# Mutating a nanobody against a Pseudomonas zinc protease

The surface covered by this nanobody (VHH) runs from a patch of β-strands and an adjoining loop across to the face of a helix. It belongs to membrane-associated Zn-dependent protease 1 from Pseudomonas, and the sequence used may be just one domain of that protein. Every structure and binding effect described here is calculated, and none is measured at the bench.

Target sequence: MQSWAAGELHLNFHMGGSTNGSGFVGGTLINTGDEPVAHSYLVVTLLDAQCRPLRSVMESFDSIAAGQERSFRIAVGSDLKRYRLLSIKGFDAEGFELVAVDDSEAILKAREAEERAYCAQGKRSAAS

Starting nanobody: EVQLVESGGGLVQAGGSLRLSCVASGIIVSQFTGAWYRQPPGNERDWVATIATKYMIPADSVKGRFTVSRDNAKNTLYLQMNSLEPEDTATYYCWDMITNIWGQGTLVTVSS

Residues are numbered sequentially along each chain, not by an antibody scheme. In the starting model, nanobody framework residues Y37, E44, D46 and W47 hydrogen-bond to the target backbone at S18, N20 and G21. CDR2 covers target N12, F13 and M15 and reaches S104 and I107, while CDR1 and CDR3 meet the helix around target R111.

All mutations are in the nanobody. Each mutant is made from and compared with the reference, the best design so far, which is initially the starting sequence.

## 1. T33→K

With T33→K in CDR1, predicted binding is sharply reduced. The threonine only grazes target I107 and R111, and the lysine mutant yields no reliable model of the complex. A long, positive side chain near R111 may be hard to accommodate in this sequence.

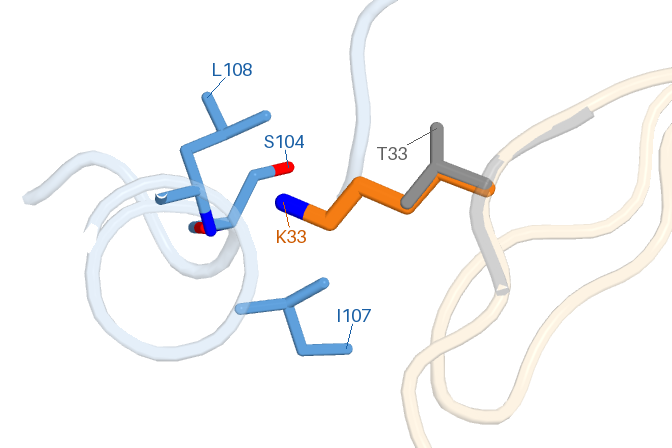
T33→K laid onto the reference pose near target S104, I107 and L108, with the old side chain gray, the new one orange and target residues blue. Here and below, any dashes link polar atoms that lie close in one sampled model; the text goes by what most predictions agree on, which may be fewer bonds.

## 2. Y55→H

Y55→H in CDR2 is disfavored by the calculation. The tyrosine lies against target N12 and F13. Histidine keeps N12 and adds a hydrogen bond to it, but loses F13. The new bond apparently does not repay the loss of contact between aromatic rings.

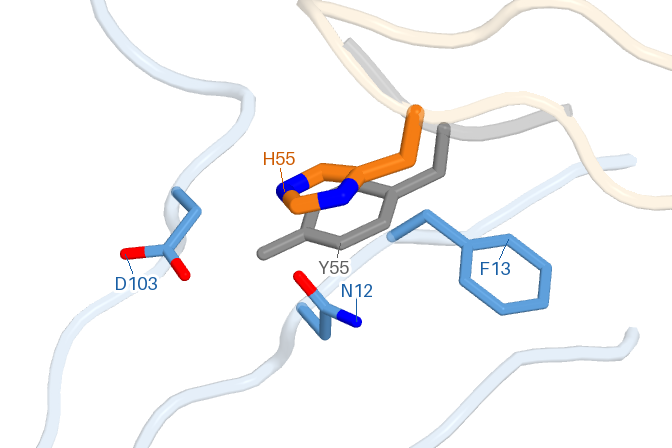
Y55→H with target N12, F13 and D103.

## 3. D96→N

D96→N in CDR3 is predicted to destabilize the complex severely. The aspartate forms a salt bridge with target R111, and with asparagine the nanobody cannot be placed with confidence. Since the two side chains are almost the same size, the negative charge is probably what matters.

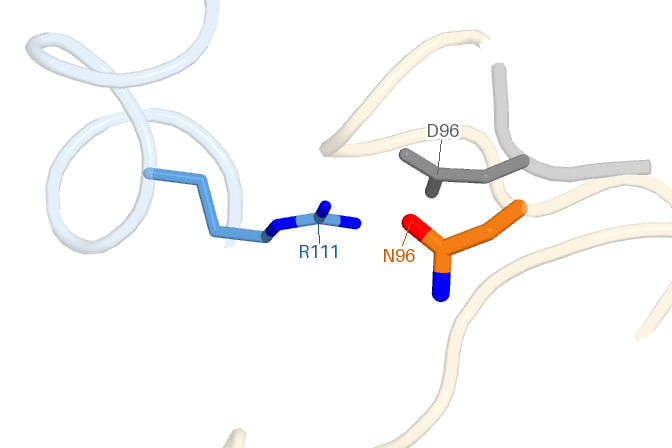
D96→N laid onto the reference pose beside target R111.

## 4. Y55→Q

The Y55→Q mutant is expected to be a weaker binder. Glutamine still touches target F13 but gives up N12, and nanobody T53 loses its contact with target S104. Each replacement so far holds only part of what tyrosine holds, suggesting that its broad ring is needed to span N12 and F13.

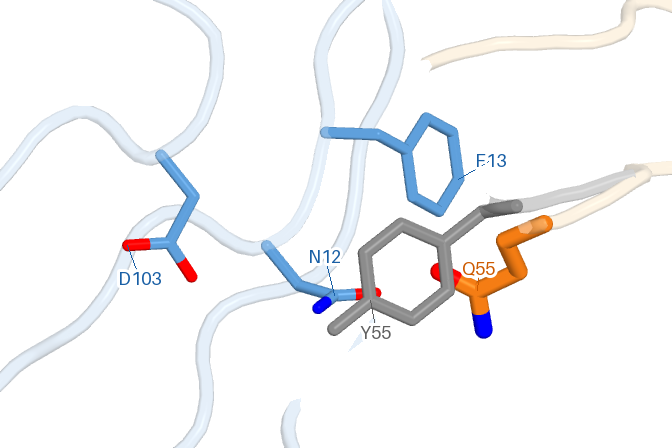
Y55→Q with target N12, F13 and D103.

## 5. I27→Q

I27→Q in CDR1 is predicted to weaken binding greatly. The isoleucine rests against target R111, and the mutant has no dependable binding geometry. Arginine offers a hydrocarbon stem as well as a charged tip, and a nonpolar neighbor may suit that stem better than an amide does.

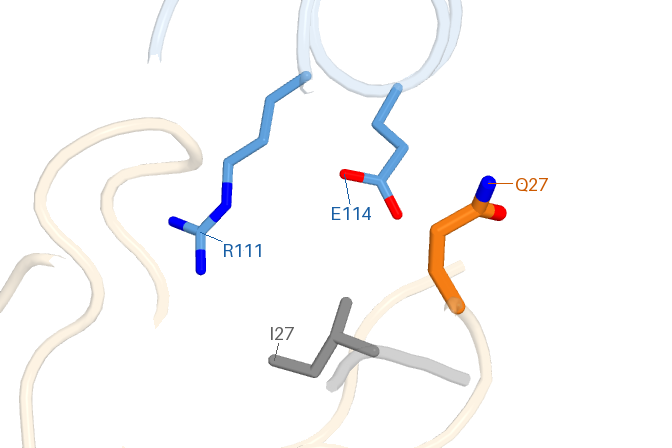
I27→Q with target R111 and E114.

## 6. T33→K and I98→F

Combining T33→K with I98→F in CDR3 is strongly disfavored by the calculation. In the reference, I98 makes a backbone hydrogen bond to target R82 and nestles against R111, E114 and E115. The mutant gives no trustworthy complex. Because K33 alone has the same effect, this says little about the phenylalanine.

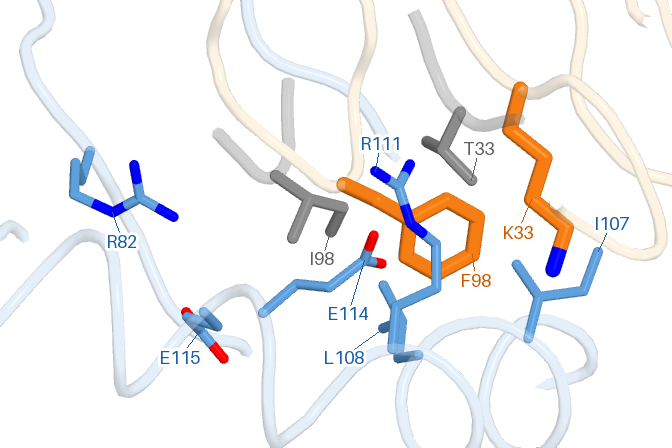
T33→K and I98→F laid onto the reference pose near target R82, I107, L108, R111, E114 and E115.

## 7. T99→V

With T99→V in CDR3, predicted binding is improved. The threonine merely brushes target R111, E114 and Y118, whereas valine settles against E114 and Y118, although neighboring I98 loses its own contact with E114. Swapping a hydroxyl for a methyl preserves the shape and probably suits the tyrosine ring and the glutamate stem. This mutant becomes the reference.

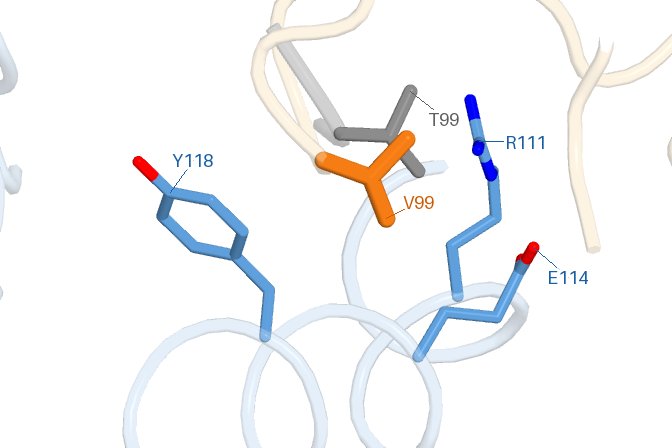
T99→V with target R111, E114 and Y118.

## 8. I98→F and N100→Q

The pair I98→F and N100→Q is expected to give a much weaker binder. In the reference, I98 engages target R82, R111 and E115, while N100 leans on target Y118 and hydrogen-bonds to it. No convincing arrangement emerges for the mutant. Either the bulkier ring or the longer amide could disturb how CDR3 meets the helix.

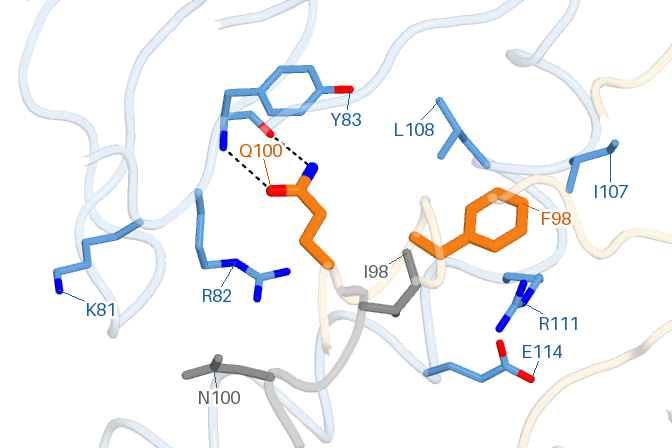
I98→F and N100→Q near target R82, Y83, I107, L108, R111 and E114.

## 9. I98→M and V99→I

Together, I98→M and V99→I are predicted to destabilize the complex greatly. The original residues cover target R111, E114, E115 and Y118, and the mutant's placement is uncertain. Both replacements are hydrophobic, so nonpolar character alone seems insufficient here. Shape may matter, though the two effects cannot be separated.

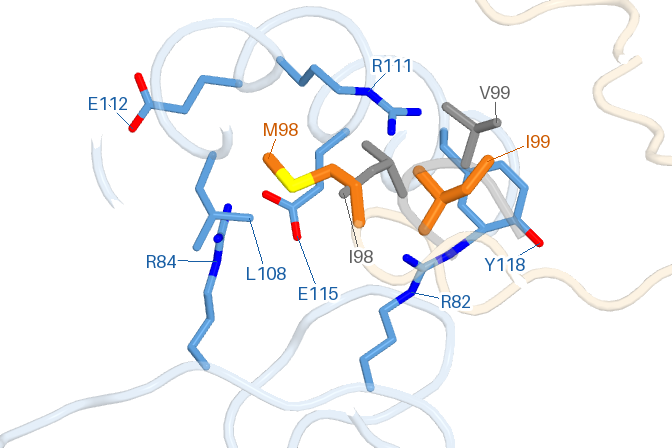
I98→M and V99→I near target R82, L108, R111, E115 and Y118.

## 10. T33→N and V99→D

For T33→N with V99→D, predicted binding is greatly reduced. The model offers no firm pose to compare with the light contacts of T33 or the closer ones of V99. Aspartate would put a negative charge beside target E114, a plausible penalty, but the asparagine may also contribute.

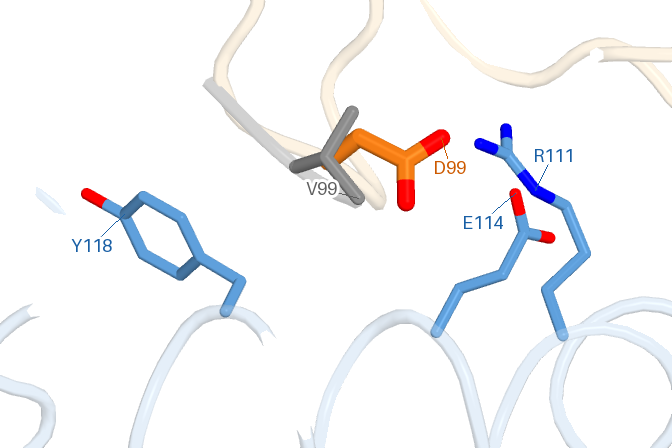
V99→D laid onto the reference pose near target R111, E114 and Y118.

## 11. T53→W and I57→V

The CDR2 pair T53→W and I57→V is predicted to weaken binding. Threonine touches target S104, and tryptophan extends that footprint to D103 and I107. Valine, like isoleucine, contacts target F13. The contacts do not explain the decline, and neither mutation is tested alone.

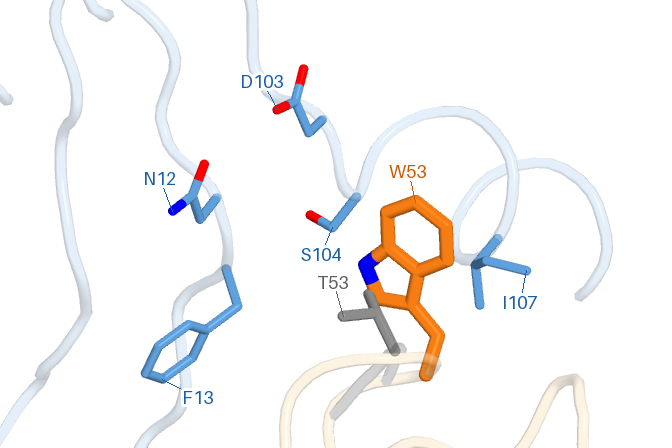
T53→W with target N12, F13, D103, S104 and I107.

## 12. I98→F

I98→F by itself is heavily disfavored by the calculation. Isoleucine fits against target R111 and E115 with its backbone bonded to R82, while phenylalanine leaves no credible bound structure. This mutation is therefore enough to account for the outcome of mutant 8, and the effect of Q100 remains unknown. A rigid ring probably fits this site poorly.

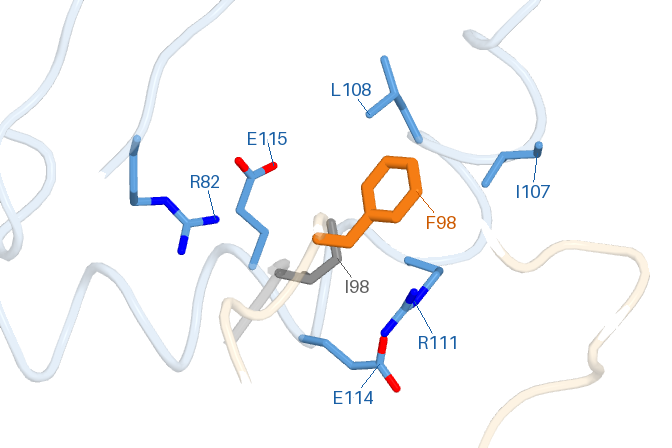
I98→F with target R82, I107, L108, R111, E114 and E115.

## 13. M97→E

M97→E in CDR3 is predicted to strengthen binding. Methionine makes only glancing contact with target R82 and Y83. Glutamate lies along target M15 and hydrogen-bonds to the backbone of G16. Its carboxylate can accept a bond from a backbone NH, which likely ties CDR3 to the strand. The reference now carries E97 and V99.

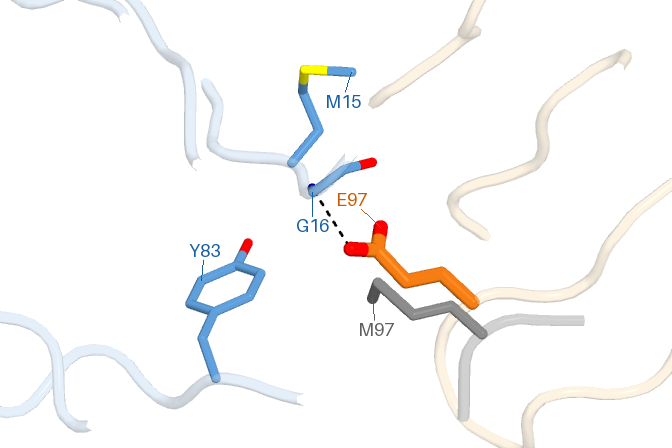
M97→E with target M15, G16 and Y83.

## 14. T33→K and V99→T

T33→K together with the reversion V99→T is favored by the calculation. T33 has no persistent target contact in the reference. K33 hydrogen-bonds to the backbone of target H14 and to Y83, and lies against H14 and L108. Position 99 goes from resting on target E114 to skimming R111, E114 and Y118. The contacts point to lysine as the source of the gain, although the mutations are not separated on this background.

This sequence differs from mutant 1 only by E97, so the predicted effect of lysine depends on its surroundings. The glutamate may offset its charge or hold CDR3 so that it can reach the strand. This mutant becomes the reference, with K33, E97 and the original T99.

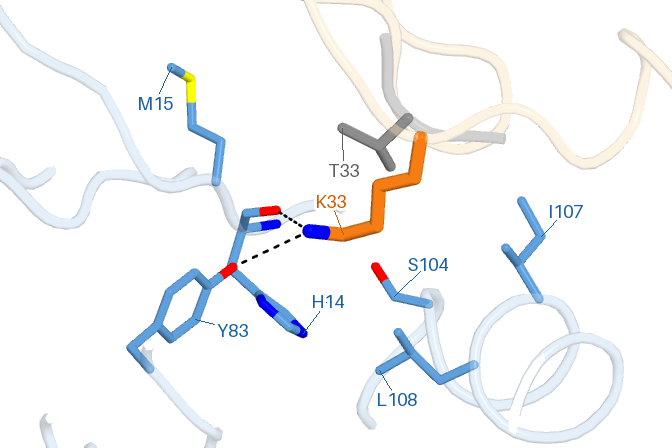
T33→K with target H14, M15, Y83, S104, I107 and L108.

## 15. K33→R and I57→N

With K33→R and I57→N, the nanobody is expected to be a weaker binder. Arginine retains the lysine's partners, adds hydrogen bonds to target H14 and S104, and touches M15. Asparagine still meets target F13. Elsewhere, nanobody E44, T50 and W95 gain contacts with target N20, F13 and M15, respectively, but W47 loses M15 and E97 loses its bond to G16. Those losses, or a polar group against F13, may outweigh the additions.

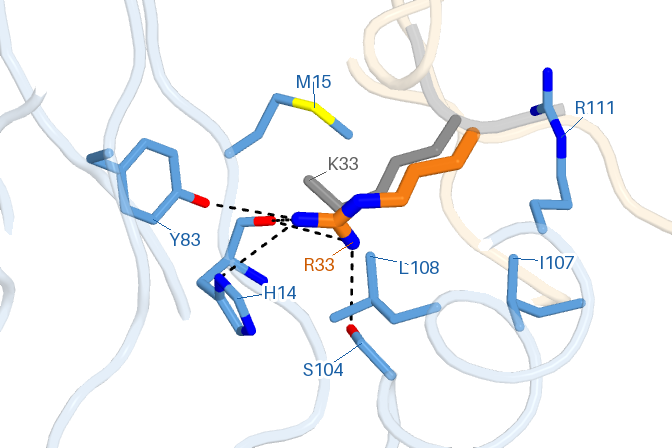
K33→R with target H14, M15, Y83, S104, L108 and R111.

## 16. Y55→M and I98→F

Y55→M with I98→F is predicted to weaken binding substantially. Methionine loses target F13 and hardly reaches N12. Phenylalanine contacts target I107, L108, R111 and E115, but the backbone bond to R82 passes from position 98 to E97, which lets go of G16. The ring appears to shift CDR3, though both mutations may share the cost.

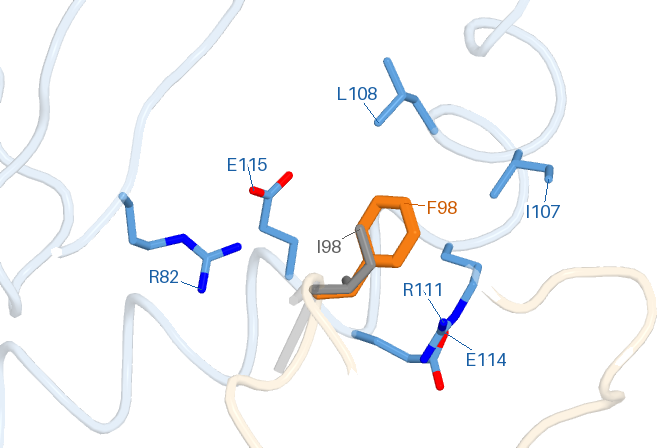
I98→F with target R82, I107, L108, R111, E114 and E115.

## The resulting design

Mutant 14 is the best design overall. It differs from the start by T33→K and M97→E, has a confidently modelled interface, and is expected to be a much stronger binder.

Final nanobody: EVQLVESGGGLVQAGGSLRLSCVASGIIVSQFKGAWYRQPPGNERDWVATIATKYMIPADSVKGRFTVSRDNAKNTLYLQMNSLEPEDTATYYCWDEITNIWGQGTLVTVSS

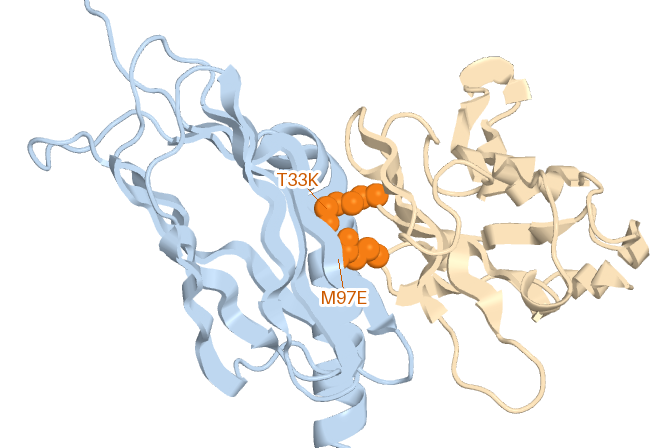
The whole final complex, with the target pale blue, the nanobody pale orange and side chains that differ from the start as orange spheres.

## What this target wants from a binder

Along the target helix, the predictions favor a negative charge at nanobody position 96 to pair with R111, flanked by isoleucines at 27 and 98. Position 99 accepts a small branched residue, either threonine or valine, and N100 supplies a hydrogen bond to target Y118.

On the strands, they favor a tyrosine at 55 spanning target N12 and F13, a glutamate at 97 reaching the G16 backbone, and a lysine at 33 bonding to H14 and Y83. The lysine is favored only with E97 present. Framework residues Y37, D46 and W47 hold the target backbone at S18 and N20 in the final model, but their importance is untested.

The calculations argue against neutralizing D96, placing a polar amide at 27, replacing Y55 with histidine or glutamine, or putting phenylalanine at 98. Larger side chains at 33 and 53 add contacts in mutants 15 and 11, yet both double mutants are disfavored, so extra contact alone is a poor guide to predicted binding.